Engineer: The target is a lipoprotein from Roseibacillus, possibly just one domain of it: MKPIVWLAGLALVGASCSSHERLEVKQFTVRAADPEWSDELMVRGEIQKRLYGAVSEEERQARRGQYYSARWRVDPAAGPIRVTFQYRQAATGSQVRALVQDIVPQAETGVAEFQIAGEAYQKGGRVLAWRTTLEQGDQLLGEKKSFLWE

The starting minibinder is: DDEDLSEEAEEFVRRVAMGLYDKGFDLFEKVFGYDIDYDKLEKLFEKILKPFMKALKRLLRRLLQ

The predicted pose of the binder on its target:
């Protein structure tokens, strides 16, 4: 048995799994408290004034949560795409939930946004594991997983 | 490497790690506050929790044999 043949087979699988150029996922959290995001005290004070006047406590609680931005890159002539966001939360145990967006791409790139906020976040808690897939037709073009997904 | 563990044991390890991850985020947010790059923080926790999960799985294999 030649070791080069085994290494080539593993390299092909690894390259396919490690190449996620068609899908990039970023996460951010919207917080209830007004964070100081400027080093300048006068600017922070002005932002805090406007946020307190513009957003009620009910609106702040409804906006608390986790937000995911799935940037995709496809050939739009190859048909509609489906972006799926699967997730597990702190209070839901082993339950996996999913959000799905079906998109007719108008350009080579775009963004699908998913949010776990409001009631979903208040009842389920922090998203602790997630998996995002990009499909076009019957073909899986990209996959990203948080490290606690399996 | 993980073939010896039952799905229940694998899920136990995952749940322990998920709990530490959740508490770790809570602590970081409380101490350091805002504008945290959550992608970078997840990668930091990954560097800590992956070896921990591997060590815990190894311990469970010994105890369950």
């Amino acid at each position: 048995m030649k070791p080069i043949v085994w290494l080539a087979g593993l390299a092909l699988v690894g390259a396919s799994c490690s190449s996620h150029e068609r899908l990039e996922v970023k996460q951010f959290t919207v917080r209830a408290a007004d964070p100081e995001w400027s080093d300048e005290l006068m600017v922070r004070g002005e932002i805090q004034k406007r946020l307190y006047g513009a957003v009620s406590e009910e609106e702040r609680q409804a906006r608390r949560g986790q937000y995911y931005s799935a940037r995709w890159r496809v050939d739009p002539a190859a048909g509609p795409i489906r972006v799926t966001f699967q997730y597990r939360q702190a209070a839901t145990g082993s339950q996996v939930r999913a959000l799905v967006q079906d998109i007719v791409p108008q350009a080579e790139t775009g963004v699908a946004e998913f949010q776990i906020a409001g009631e979903a976040y208040q009842k389920g808690g922090r998203v602790l594991a997630w998996r995002t897939t990009l499909e076009q037709g019957d073909q899986l073009l990209g996959e990203k997983k948080s490290f606690l997904w399996e | 490497d993980d073939e010896d563990l039952s799905e229940e044991a694998e899920e136990f390890v995952r749940r322990v790690a998920m709990g530490l991850y959740d508490k770790g985020f809570d602590l970081f947010e409380k101490v350091f506050g805002y504008d945290i790059d959550y992608d970078k923080l997840e990668k930091l926790f990954e560097k800590i929790l992956k070896p921990f999960m591997k060590a815990l799985k190894r311990l469970l294999r010994r105890l369950l044999q």

All structures and binding outcomes here are computed predictions, not measurements.

What happens in a trial of Y34L and D35V, in the binder's loop, with L49F in helix 2?

Analyst: Predicted binding is weaker, so the starting sequence remains the working design. Binder Y34 loses its packing against target R31 and P35, and binder D35 its salt bridge to R31, while F49 still meets target F147. The lost loop contacts are a plausible cause.

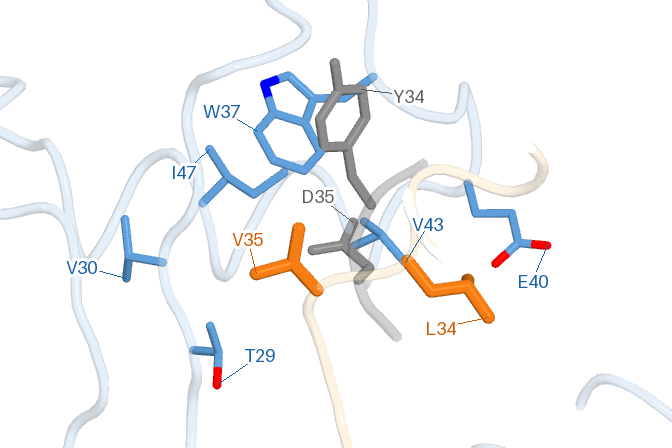
Y34L and D35V near target T29, V30 and W37, with the old binder overlaid on the new pose; old side chains are gray, new ones orange and target residues blue. Throughout, dashed lines are the polar contacts of just the one model drawn; the text follows the consensus of the predictions, so the two can differ.

Engineer: What about R14Y, in helix 1?

Analyst: It is a poorer predicted binder. Tyrosine removes a positive charge near target R88, keeps the packing on target E150, and adds packing and a backbone hydrogen bond with target L148. These changes look favorable, so the contacts don't explain the result.

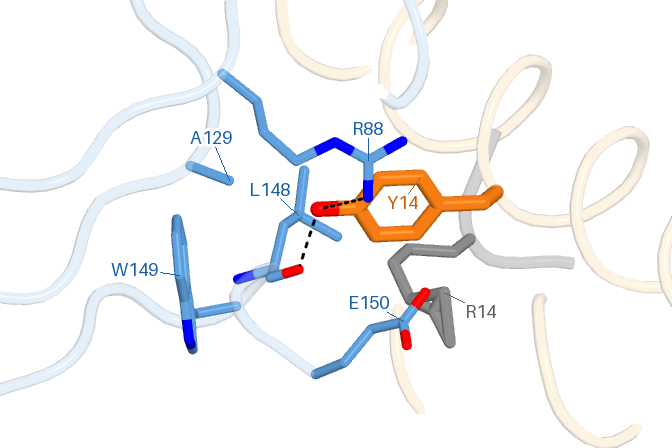
R14Y with target R88, L148 and E150.

Engineer: And Y21R in helix 1, with E46D and L49V in helix 2?

Analyst: The combination is inferior by the score. Binder R21 keeps the tyrosine's contacts with target L128 and L148 but loses F147. Binder D46 still reaches F147, while the smaller V49 only grazes it. Thinner coverage of this hydrophobic patch may be the cost.

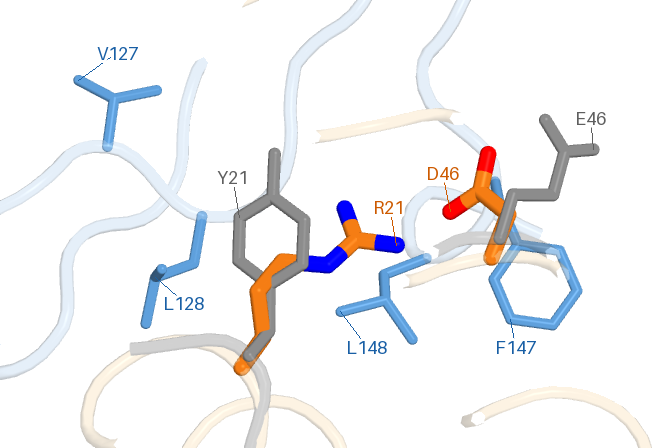
Y21R and E46D with target L128, F147 and L148.

Engineer: How do F45Y and L49A fare, both in helix 2?

Analyst: They are predicted to diminish binding. Originally, binder L49 rests against target F147 and binder F45 skims it. Alanine offers that ring less surface, but the variant has no reliable pose in which to check this.

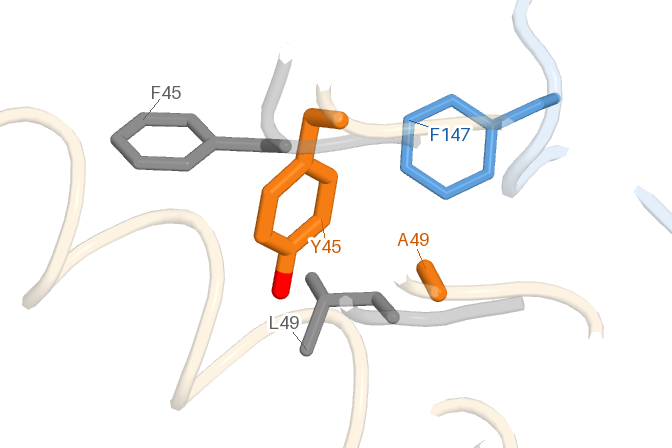
L49A and F45Y with target F147.

Engineer: What if D35L is paired with L49W?

Analyst: Predicted binding is far weaker, and the binder cannot be placed with confidence. Leucine cannot replace the aspartate's salt bridge to target R31, and tryptophan may crowd target F147. Either could be responsible.

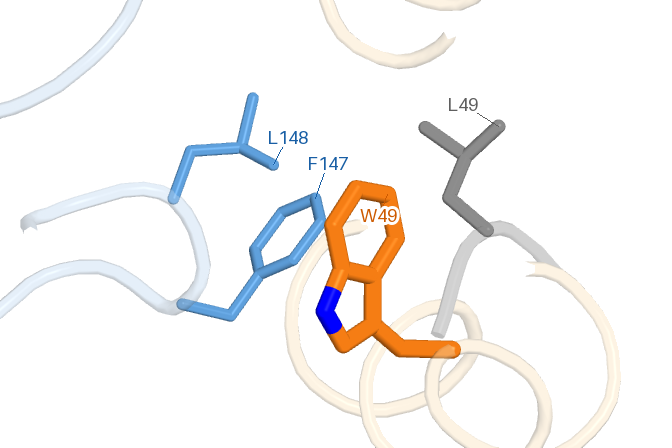
L49W with target F147 and L148.

Engineer: What comes of E10K and D26N in helix 1, with M53K in helix 2?

Analyst: This is a better predicted binder, and it becomes the working design. Binder position 53 trades packing on target L148 for a hydrogen bond to the backbone of target E150. Binder N26 hydrogen-bonds to target R126 in place of a salt bridge, and position 10 has no lasting contact either way. Lysine plausibly suits the target's acidic end, though its contribution isn't isolated.

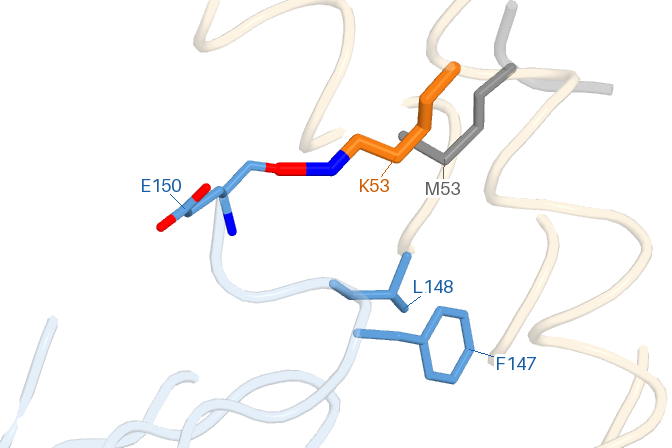
M53K with target F147, L148 and E150.

Engineer: And F25M, in helix 1?

Analyst: It is predicted to boost binding and is carried forward. Both side chains lie against target R126, but flexible methionine may fit the arginine more closely. Elsewhere, binder Y34 gains contact with target A33, while binder K50 leaves target F147.

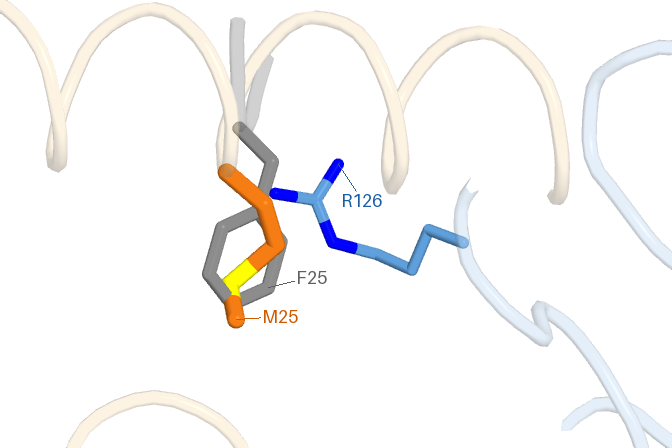
F25M with target R126.

Engineer: What does A17W do in the same helix?

Analyst: The design is far inferior by the score. Like alanine, tryptophan only brushes target L148, yet the pose moves and binder E11 loses its salt bridge to target R88. The large ring probably cannot fit without displacing the helix.

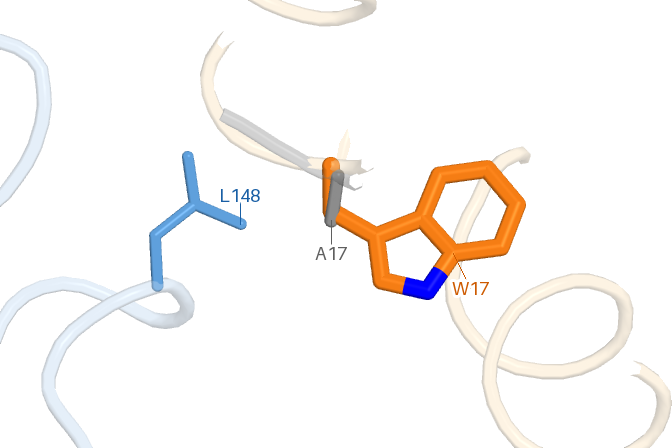
A17W with target L148.

Engineer: How about R14L with the loop substitution Y34D?

Analyst: Predicted binding is stronger, and both enter the working design. Binder L14 removes the like charge beside target R88 and lies against target L148 and E150. Binder D34 gives up the tyrosine's packing on target A33 and W37, while binder K53 exchanges its backbone hydrogen bond for a salt bridge with E150. Tyrosine at 14 also removed the charge without benefit, so leucine's shape or the loop change may be what matters.

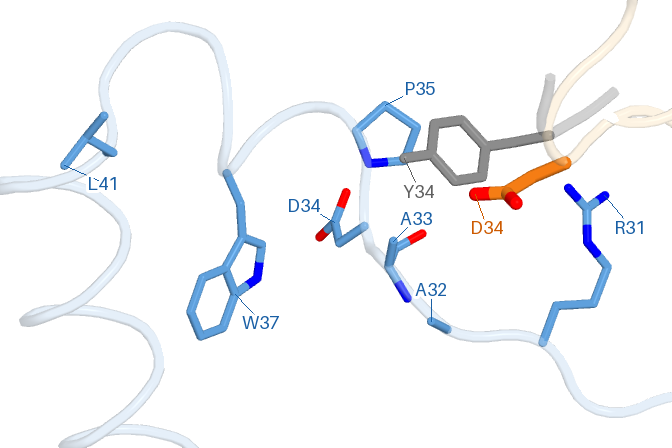
Y34D with target R31, A32, A33 and W37.

Engineer: What about E42D, in helix 2?

Analyst: Predicted binding is about the same, so the working design keeps E42. Glutamate packs against target F147, whereas the shorter aspartate only skims F147 and target Q27. That packing seems to contribute little.

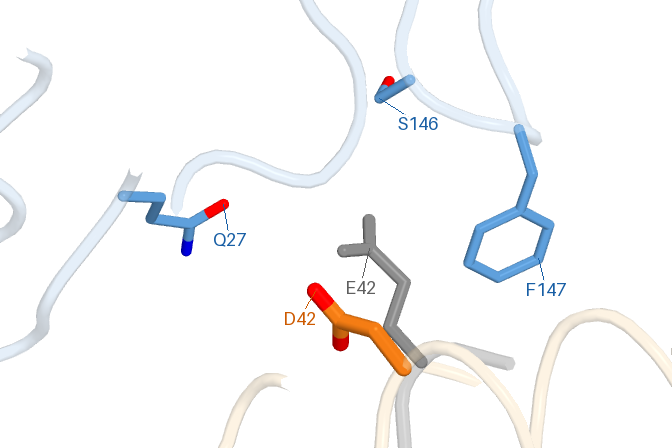
E42D with target Q27, S146 and F147.

Engineer: And A17L and Y21L, together with K57Q in helix 2?

Analyst: They make a poorer predicted binder. Binder L17 has no stable contact, L21 loses the tyrosine's reach to target F147, and Q57 turns a salt bridge with target E150 into a hydrogen bond. The pose also slides, separating binder E11 from target R88. Any of these could contribute.

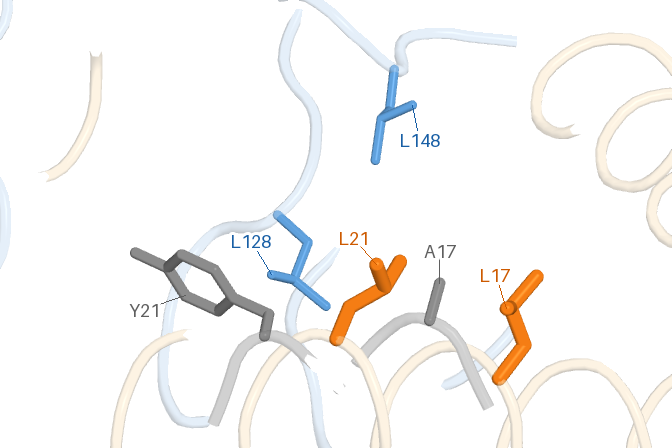
Y21L and A17L with target L128 and L148, the old binder overlaid on the new pose.

Engineer: How does R15L fare, in helix 1?

Analyst: It is predicted to diminish binding sharply. Binder R15 sits near the like charge of target R88, but also packs against target G93. Leucine holds no contact and the pose changes, suggesting that arginine's reach outweighs any repulsion.

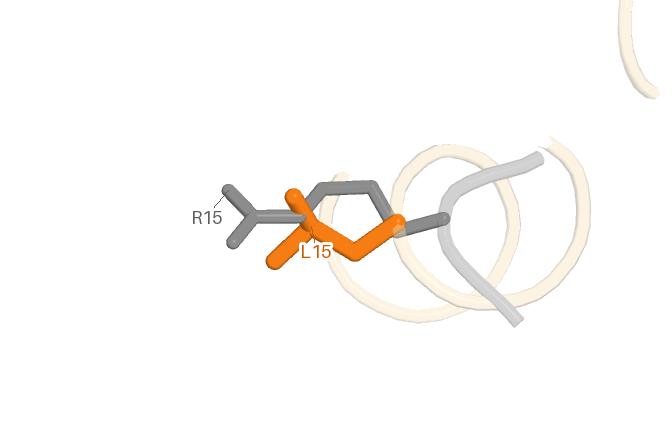
R15L, with the old binder overlaid on the new pose and no target residue near enough to draw.

Engineer: What about K57R?

Analyst: Predicted binding is essentially unchanged, and the lysine stays. Either residue forms a salt bridge with target E150, so the positive charge appears to matter more than its shape.

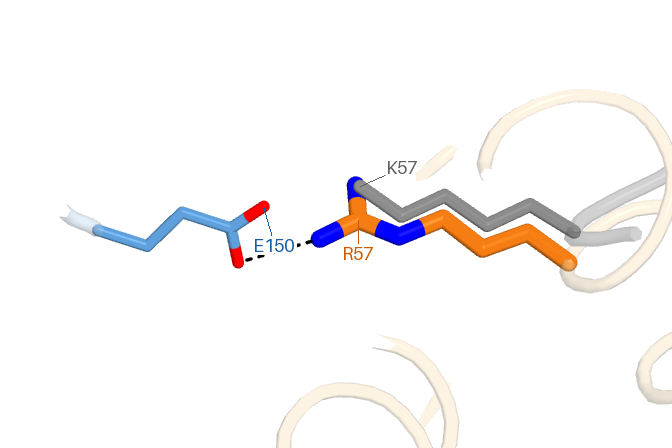
K57R with target E150.

Engineer: What happens with E29D in helix 1, plus F45Y and K57E?

Analyst: The result is a much poorer predicted binder. Binder D29 forms a salt bridge with target R31 instead of R126, and E57 faces target E150 with a like charge. Binder Y45 still only grazes target F147, and the pose shifts. The charge reversal is a likely liability, though it isn't tested alone.

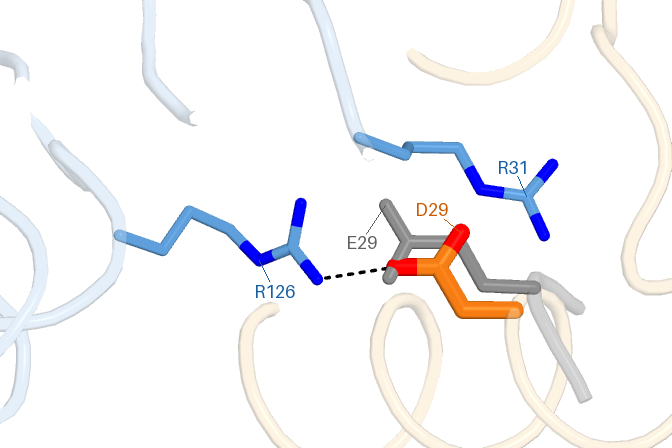
E29D with target R31 and R126.

Engineer: And F45E by itself?

Analyst: Predicted binding is weaker. The phenylalanine's light contact with target F147 disappears and the binder moves, pulling its E11 from target R88 and its L14 from target L148 and E150. F45 may support the binder's own helix packing, a role poorly suited to a charged residue.

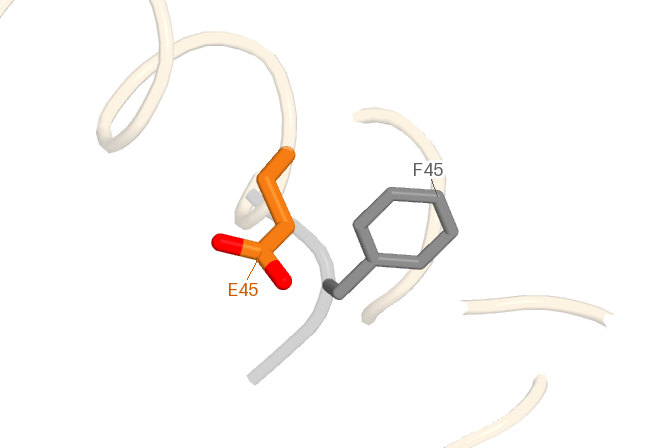
F45E, with the old binder overlaid on the new pose and no target residue within drawing range.

Engineer: What does N26T do?

Analyst: It is about level by the score, so N26 remains. Threonine also hydrogen-bonds to target R126, which suggests that either small polar side chain serves.

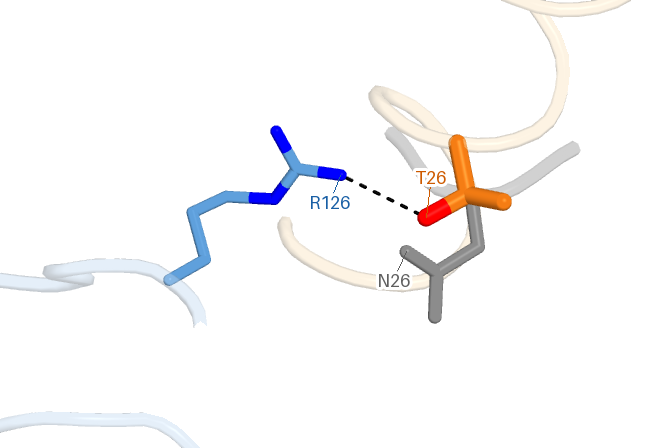
N26T with target R126.

Engineer: How about A17E, M25F and F45Y together?

Analyst: Predicted binding is much weaker, with no trustworthy pose. The trial puts a charge where alanine sat beside hydrophobic target L148, reverses the favorable substitution at target R126, and adds a hydroxyl near target F147. Their effects can't be separated.

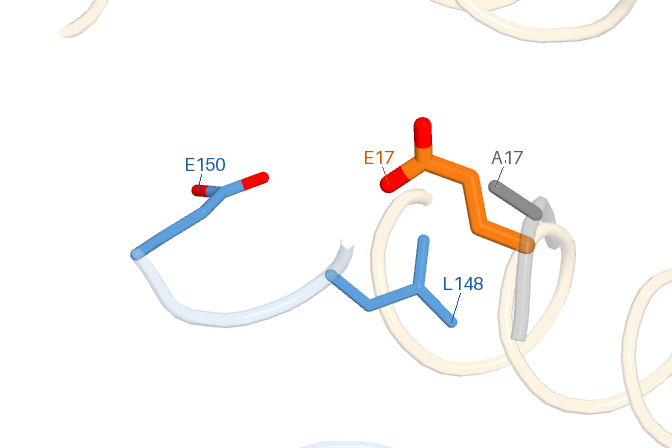
A17E with target L148 and E150.

Engineer: And L27F in helix 1, with E42D?

Analyst: Predicted binding hardly changes, and neither is kept. Binder position 27 has no persistent target contact with either residue. Binder D42 again loosens its contact with target F147, while binder F45 now packs against that ring, with no evident net benefit.

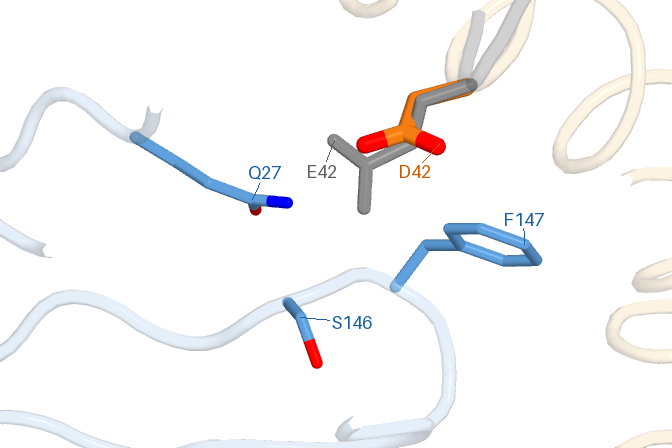
E42D with target Q27, S146 and F147.

Engineer: Which design comes out best overall?

Analyst: The working design carrying E10K, R14L, F25M, D26N, Y34D and M53K. It is a far better predicted binder than the start, with a confidently modelled interface: DDEDLSEEAKEFVLRVAMGLYDKGMNLFEKVFGDDIDYDKLEKLFEKILKPFKKALKRLLRRLLQ

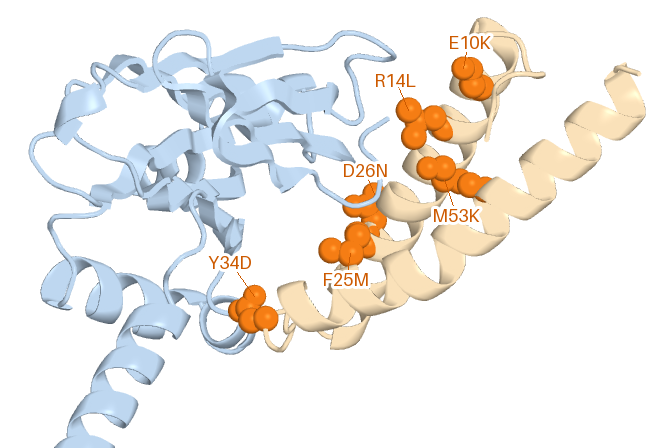
The final complex, with the target pale blue, the binder pale orange and the substituted side chains as orange spheres.

Engineer: What does this target want from a binder?

Analyst: The predictions favor hydrophobic coverage of target L128, F147 and L148, supplied by binder L14, M18, Y21 and L49. Around that patch they favor complementary charges: binder E11 for target R88, binder D22 and E29 for target R126, and binder K53 and K57 for target E150, with arginine equally acceptable at 57. Beside R126, they prefer methionine to phenylalanine at binder position 25 and accept asparagine or threonine at 26.

They also favor keeping the binder's small A17, long R15 and aromatic F45. Avoid tryptophan at 17, leucine at 15, tyrosine at 14 and glutamate at 45, each of which weakens predicted binding alone. Replacing binder Y21 or L49, or removing the positive charge at 57, also looks unfavorable, though that evidence comes only from combined substitutions.